User: The target is an ISAzo13 family transposase from Acaryochloridaceae.

Target sequence: MISTEQVELIKGKYEALKAEFDERSRRLWSAVEANSFGYGGVVAVAEATGLAESTIRLGQQELKAQVGSARTIQERRIRRQGGGRKS

Starting minibinder: MSEAEMKLFQFFIQHGLFFKRLERAIDREDKEEMRKILKILESIDFDELERLAASDPELAKEYSEPIREMRELYEEAIEAAQ

In silico complex, binder last:
């Protein structure tokens, strides 16, 4: 069973990031959210975001394909500006 | 891939965009946006993330500095949102 409160938390996070996503980042983000949720996560994320379950599951497959492979590092970098550093 | 590496990889996919937004909110002095993002990020256990990164030299090389940068950004936003 998936609680309304849990779905609303996911929705709040999704809405906060919606303008930042491209197709790939949205798909991967939704997949990680579903994995973090545990039982019923794909359904919960689909309900919260309006994404098709198949899109979320495709993202889950993409995460597995990137595990232990080149290119997994590139998207985790954070570059700060204005925090006392020049770049 | 180790369990630690998987957790770090997924953490960054899940949260990286929020930290980028937080940095922009700080630069713009947008306190309301800072507060909204900080609420979403409040459950992050930075000590756990640092422990995961430190568990293996290769993970430390890739993740330790980015995690410290995220913690610093979080702490900066806490002060700036006052």
């Amino acid at each position: 069973m998936i609680s309304t409160e849990q779905v609303e938390l996911i929705k709040g996070k999704y809405e906060a990031l919606k303008a930042e996503f491209d197709e790939r980042s949205r798909r991967l983000w939704s997949a990680v959210e579903a994995n973090s949720f545990g039982y019923g996560g794909v359904v919960a994320v689909a309900e919260a975001t309006g994404l098709a379950e198949s899109t979320i599951r495709l993202g889950q497959q993409e995460l597995k394909a990137q595990v232990g492979s080149a290119r997994t590092i590139q998207e985790r970098r954070i570059r700060r500006q204005g925090g006392g550093r020049k770049s | 891939m180790s369990e630690a590496e998987m957790k770090l990889f997924q953490f960054f996919i899940q949260h990286g965009l929020f930290f980028k937004r937080l940095e922009r909110a700080i630069d713009r002095e947008d306190k309301e946006e800072m507060r909204k993002i900080l609420k979403i990020l409040e459950s992050i256990d930075f000590d756990e993330l640092e422990r995961l990164a430190a568990s293996d030299p290769e993970l430390a090389k890739e993740y330790s500095e980015p995690i410290r940068e995220m913690r610093e950004l979080y702490e900066e936003a806490i002060e700036a949102a006052q």

Model: Every structure and effect described here is computed by a prediction model, not measured.

User: What does E69L/L73E do to the starting binder?

Model: It is predicted to impair binding, so the starting design stays. Neither position holds a steady target contact before or after. Yet the binder repositions: its F9 loses target Q66, and its F12 and Y63 lose target R76, suggesting an indirect effect.

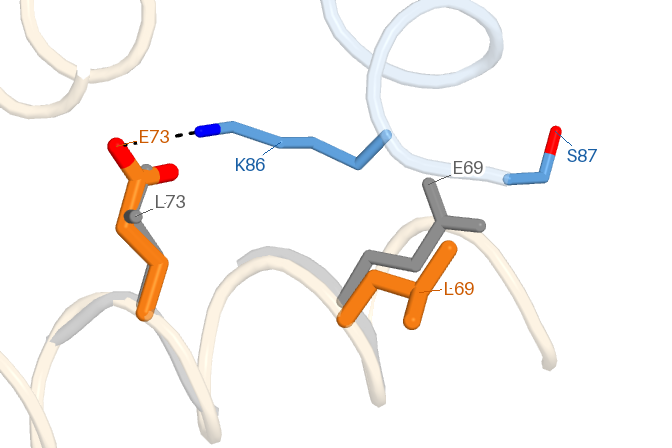
E69L/L73E near target K86 and S87, with the old binder overlaid on the new pose, old side chains gray, new ones orange and target residues blue. The close-ups each come from a single predicted structure, whose polar contacts are dashed; the text goes by what most predictions agree on, which may be fewer bonds.

User: What about F9Y/M70L?

Model: This candidate comes out ahead in the prediction and becomes the best design so far. Binder F9 lay against target L63, Q66 and T72, while Y9 keeps only L63. Position 70 loosens from target I78, and binder R21 loses its salt bridge to target E20. These losses do not explain the gain.

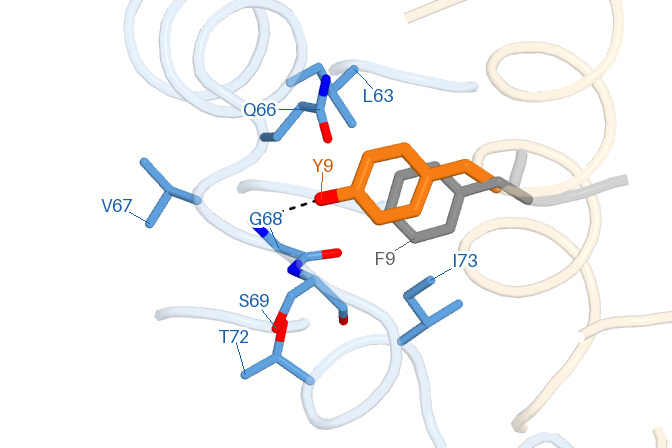
F9Y with target L63, Q66 and T72.

User: Building on that, I13K/L17K/P66K?

Model: It is far less likely to bind, by the model, and is discarded. Binder I13 rested on target L28 and V32, binder L17 on target L17, E20 and F21, and P66 only grazed target R76. The variant has no reliable placement, plausibly because charged lysines suit those largely hydrophobic patches poorly.

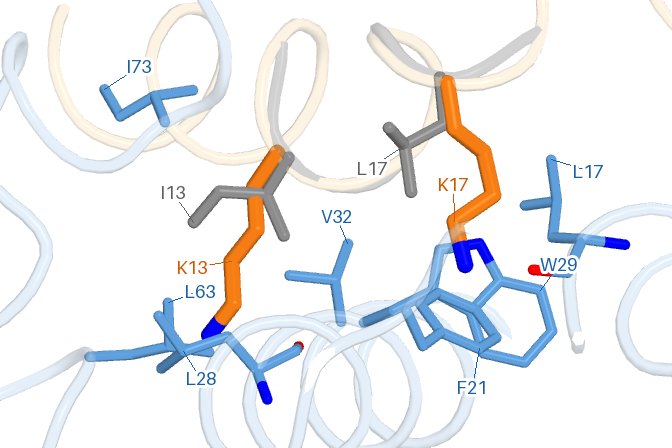
I13K/L17K overlaid on the earlier pose, with target L17, F21, L28 and V32.

User: How does L17M/R24M/E69G fare?

Model: The predicted effect is negative, so it is dropped. Methionine keeps the neighbors of binder L17, but the binder moves and two salt bridges vanish: R24 to target E20, and E69 to target R77. Losing these charge pairs may contribute.

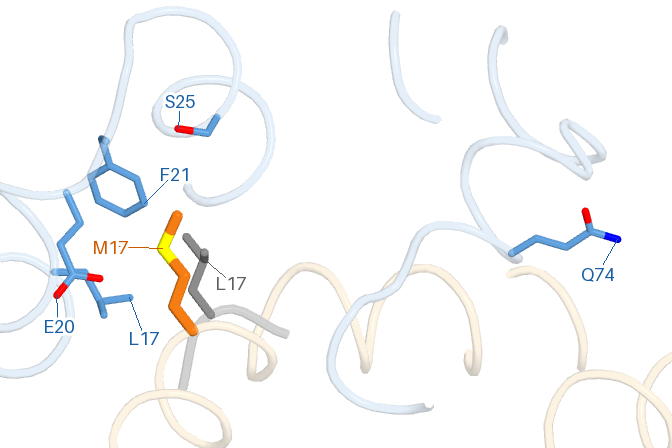
L17M with target L17, E20 and F21.

User: And Q10M/I40M?

Model: This pair falls behind in the prediction and is not kept. Binder M10 still meets target V32 but cannot reproduce glutamine's hydrogen bond to target N35. M40 adds target G12 to the existing K13 contact, apparently without compensating.

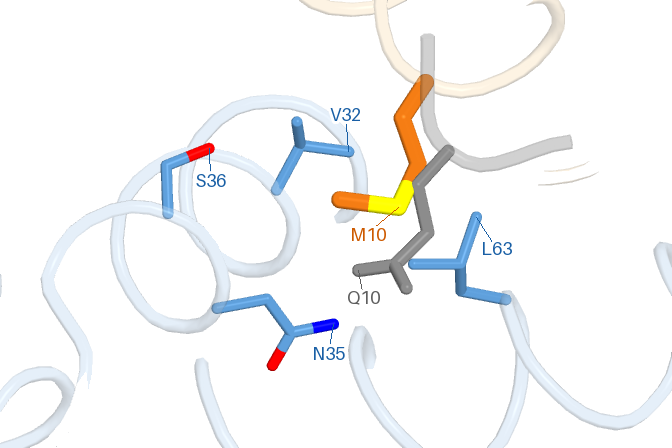
Q10M with target V32 and N35.

User: What happens with Y9F/Q14E?

Model: It is predicted to impair binding, and Y9 and Q14 stay. Binder F9 adds target Q66 and S69 to L63. E14 keeps the backbone hydrogen bond to target W29 and gains a salt bridge with target K13. However, it replaces a hydrogen bond to target E33 with two negative charges close together, a plausible cost.

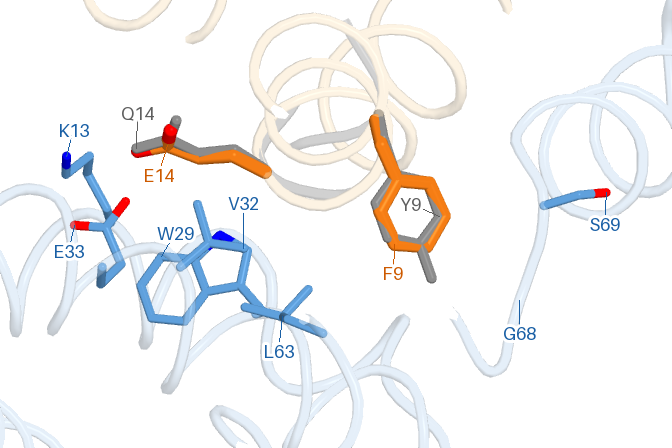
Y9F/Q14E with target K13, W29, E33 and L63.

User: How about K20S/Y63Q/L70T?

Model: The model makes this candidate less likely to bind, so it is set aside. Shortening binder K20 nearly removes its contact with target I78, and replacing the Y63 ring loses target R76. T70 now reaches target I78 and Y9 reaches target Q66, but these gains seem insufficient.

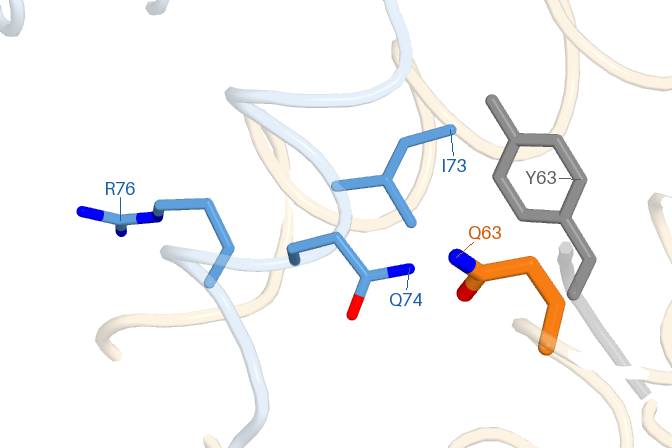
Y63Q with target I73, Q74 and R76.

User: What is the effect of Q10I/G16L?

Model: Negative in the prediction, so neither carries forward. Binder L16 fills space against target R76 and I78, where glycine only brushed I78. Binder R21 regains its salt bridge to target E20, and P66 meets target R77. I10 retains target V32 but loses the N35 hydrogen bond. More contact does not guarantee a better outcome.

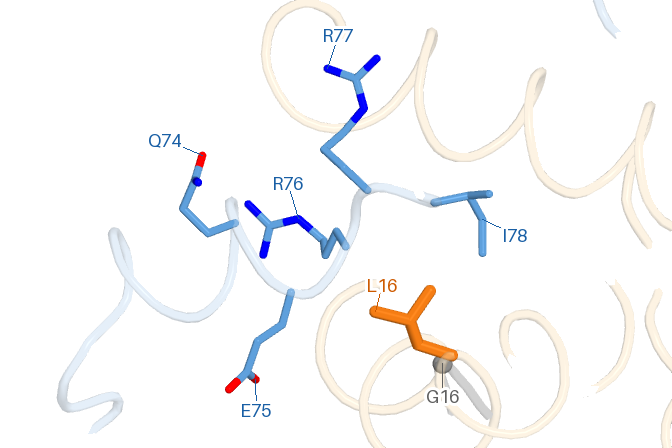
G16L with target R76, R77 and I78.

User: And Q10I/Q14R/E69K?

Model: It is predicted to impair binding and is dropped. In an altered pose, binder R14 forms a salt bridge with target E33 and a hydrogen bond with S36, and binder K20 pairs with target E20. But R14 also approaches target K13, and K69 trades its target R77 salt bridge for proximity to R80. These like charges may offset the gains, and I10 again lacks the bond to target N35.

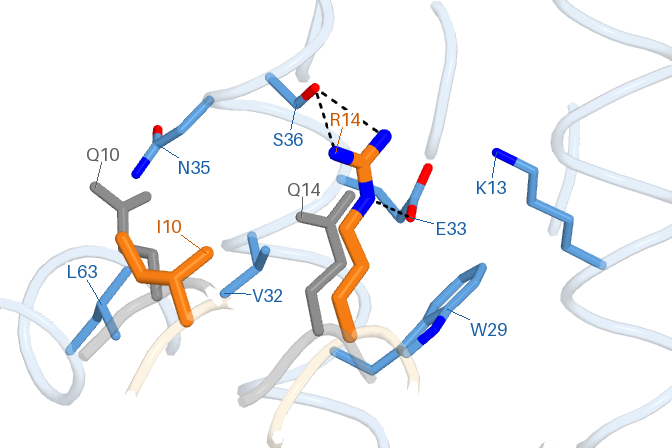
Q10I/Q14R with target K13, V32, E33 and N35.

User: What does F12D/E23Q do?

Model: It comes out behind in the prediction, leaving the best design so far unchanged. Binder F12 leaned on target R76, whereas D12 only skims target R77 and Q81. Q23 loses faint contacts with target residues 78 to 80. The binder shifts and its Q10 loses the bond to target N35, so no single cause stands out.

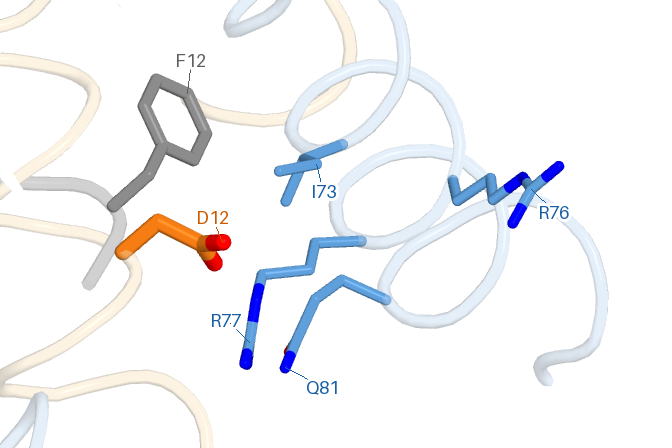
F12D with target R76, R77 and Q81.

User: How does F12M/R21V/E69K compare?

Model: It is predicted to improve binding and becomes the best design so far. Binder M12 loses target R76, and K69 loses the salt bridge to target R77. V21 stays against target E20 without arginine's hydrogen bond to the target A16 backbone. As the binder resettles, Y9 swaps target L63 for Q66, and Q10 releases target N35. The contacts do not explain the gain, but they show that these lost interactions are dispensable in this combination.

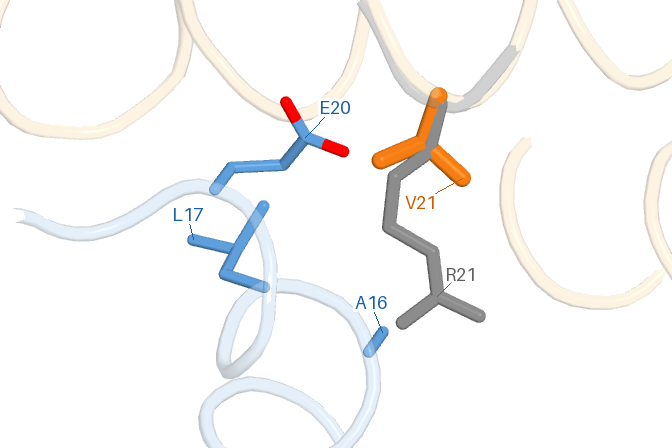
R21V with target A16, L17 and E20, the old binder overlaid on the new pose.

User: From there, I40Y/L70M?

Model: The predicted effect is positive, making this the best design so far. On the binder's second helix, I40 reached only target K13, while Y40 spans L9, G12 and K13. Glycine leaves room on a helix surface, which plausibly suits a broad ring. Position 70, methionine again, has no steady contact either way. The binder also moves, its L17 leaving target L17 and its E62 forming a salt bridge with target R77, so tyrosine cannot take sole credit.

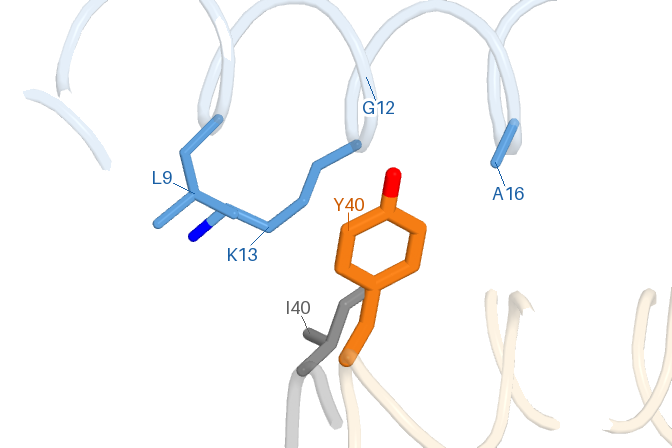
I40Y with target L9, G12 and K13.

User: What about Y40G/E62Q/P66T?

Model: It falls far behind in the prediction and is discarded. Glycine removes all of the binder's Y40 contacts, and neutral Q62 loses target R77. Position 66 has no steady contact before or after. The binder shifts and its Q14 loses a hydrogen bond to target S36. Removing two separate anchors may explain the large drop.

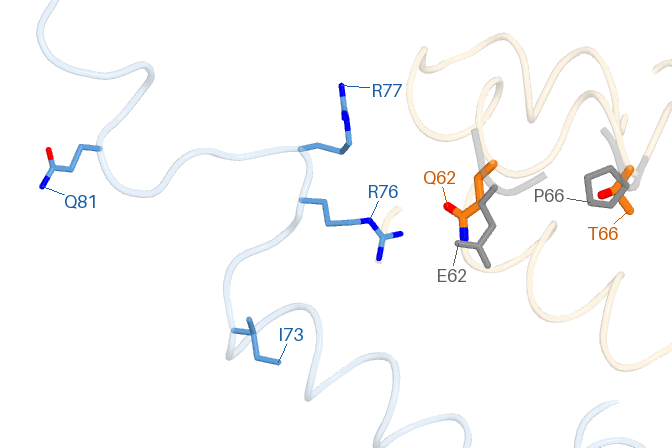
E62Q/P66T with target R76 and R77.

User: And F18W/Y40N/E62N?

Model: This candidate is less likely to bind, by the model, and is not kept. In a changed pose, binder W18 adds target A16 to K13 and L17. But N40 only brushes target K13, and N62 loses target R77. Those losses could mask any benefit from tryptophan.

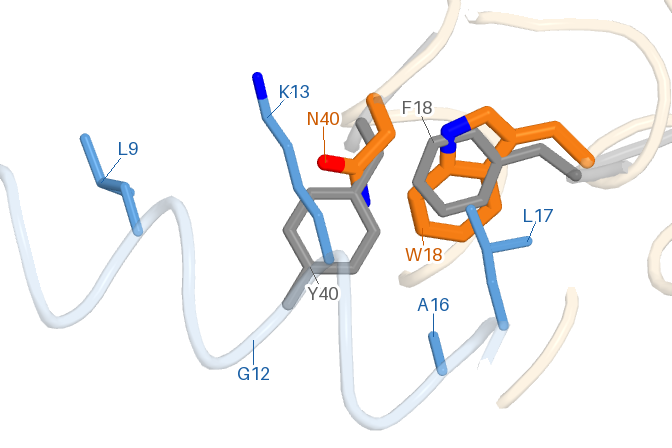
F18W/Y40N with target G12, K13, A16 and L17.

User: What does M1L/E5K change?

Model: Predicted binding is about the same, so the best design so far stays. Binder position 1 loses target V67 and R76. Position 5 gives up target I73 and a salt bridge to R76, merely grazing A70. The binder moves and its E62 salt bridge also disappears, suggesting that none of these contacts is essential.

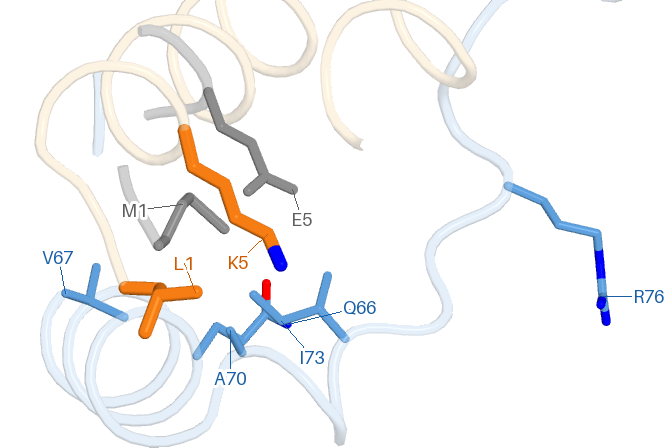
M1L/E5K with target V67, A70, I73 and R76.

User: How about M1I/F18S?

Model: It is predicted to impair binding greatly and is dropped. The binder shifts, with I1 keeping target V67 but losing R76. F18 covered target K13 and L17, while small, polar S18 hardly reaches L17. Since the previous candidate tolerates losing the M1 contacts, the missing ring is the likelier cause.

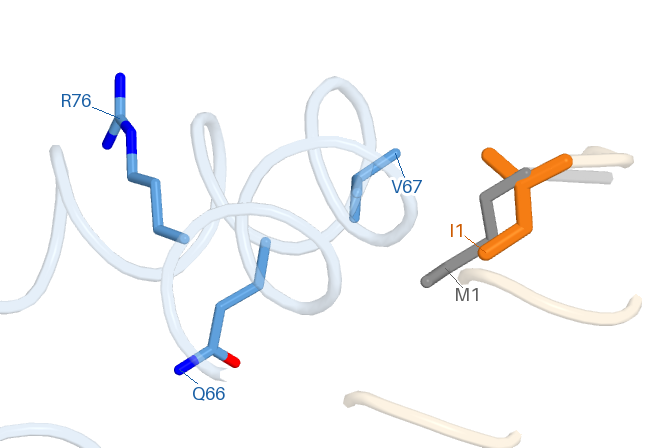
M1I with target Q66, V67 and R76.

User: What happens with L17I/E58R?

Model: The predicted effect is negative, and neither is retained. Binder I17 keeps target E20 and F21 and adds target L17. R58 loses faint contacts with target I73, Q74 and R77, and the repositioned binder loses its E62 salt bridge. Branching at 17 or positive charge at 58 could matter, but the contacts do not settle it.

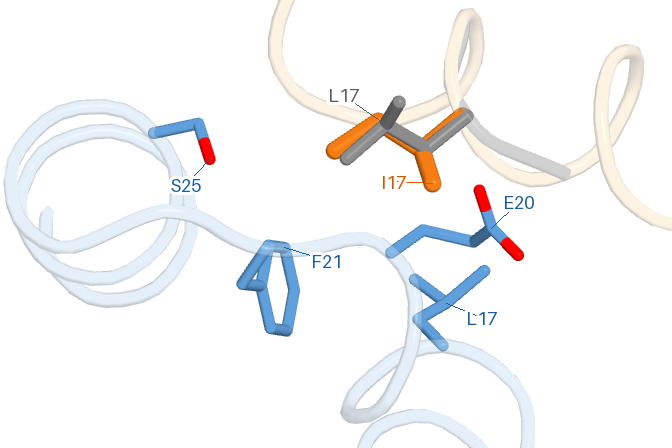
L17I with target L17, E20 and F21.

User: And Q14L/Y40A?

Model: It comes out behind in the prediction and is set aside. In a shifted pose, binder L14 keeps the backbone bond to target W29 and lies against V32 and E33, but cannot make glutamine's hydrogen bonds to E33 and S36. A40 loses all the tyrosine's contacts. Either loss could contribute.

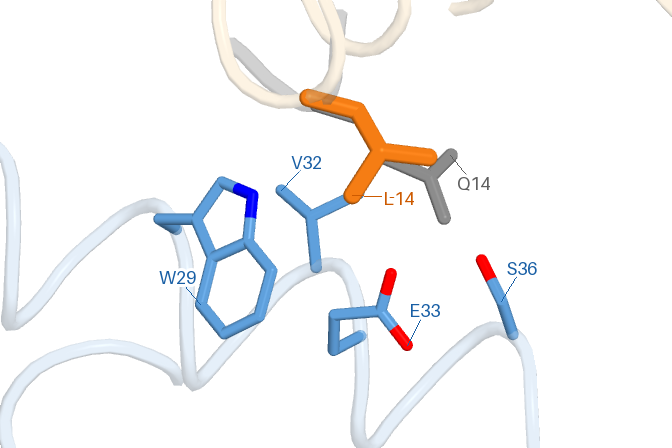
Q14L with target W29, V32, E33 and S36.

User: What does Y9F/V21D do?

Model: It is less likely to bind, by the model, so Y9 and V21 stay. Binder F9 only skims target L63 and Q66, which tyrosine contacted more firmly, and also grazes V67. D21 puts a negative charge beside target E20, probably causing repulsion. The binder moves, regaining its bond to target N35 but losing those to S36 and R77.

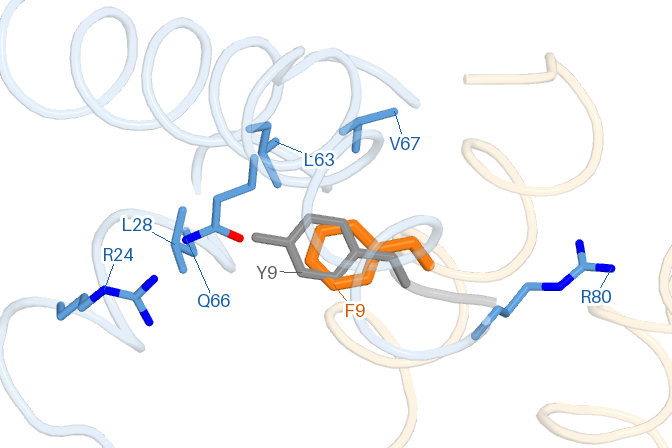
Y9F with target L63, Q66 and V67.

User: Which design is best overall?

Model: The one carrying F9Y/F12M/R21V/I40Y/E69K. It comes out far ahead of the start in the prediction, with a confidently modelled interface.

Final sequence: MSEAEMKLYQFMIQHGLFFKVLERAIDREDKEEMRKILKYLESIDFDELERLAASDPELAKEYSEPIRKMRELYEEAIEAAQ

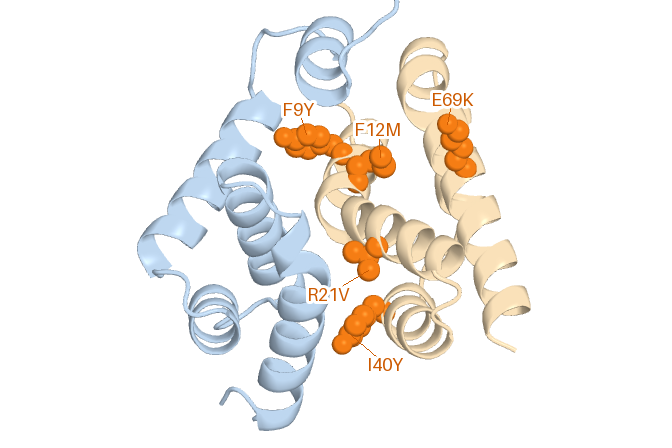
The final complex, with the target pale blue, the binder pale orange and side chains that differ from the start as orange spheres.

User: What does this target want from a binder?

Model: Substitutions come in groups, so individual preferences are inferences. The predictions favor a hydrophobic face on the binder's first helix: I13 against target L28 and V32, L17 against target F21, and an aromatic ring at 18 against target K13 and L17. They favor tyrosine at 9, beside target L63 and Q66, and at 40, across target L9, G12 and K13.

Among polar contacts, they favor neutral Q14 hydrogen bonding to target W29, E33 and S36, and R24 pairing with target E20 alongside uncharged V21. Binder E62 pairing with target R77 may help, while the M1 and E5 contacts appear more expendable.

The predictions disfavor lysines at binder positions 13 and 17, small side chains at 18 or 40, either charge at 14, and an acid at 21 facing target E20.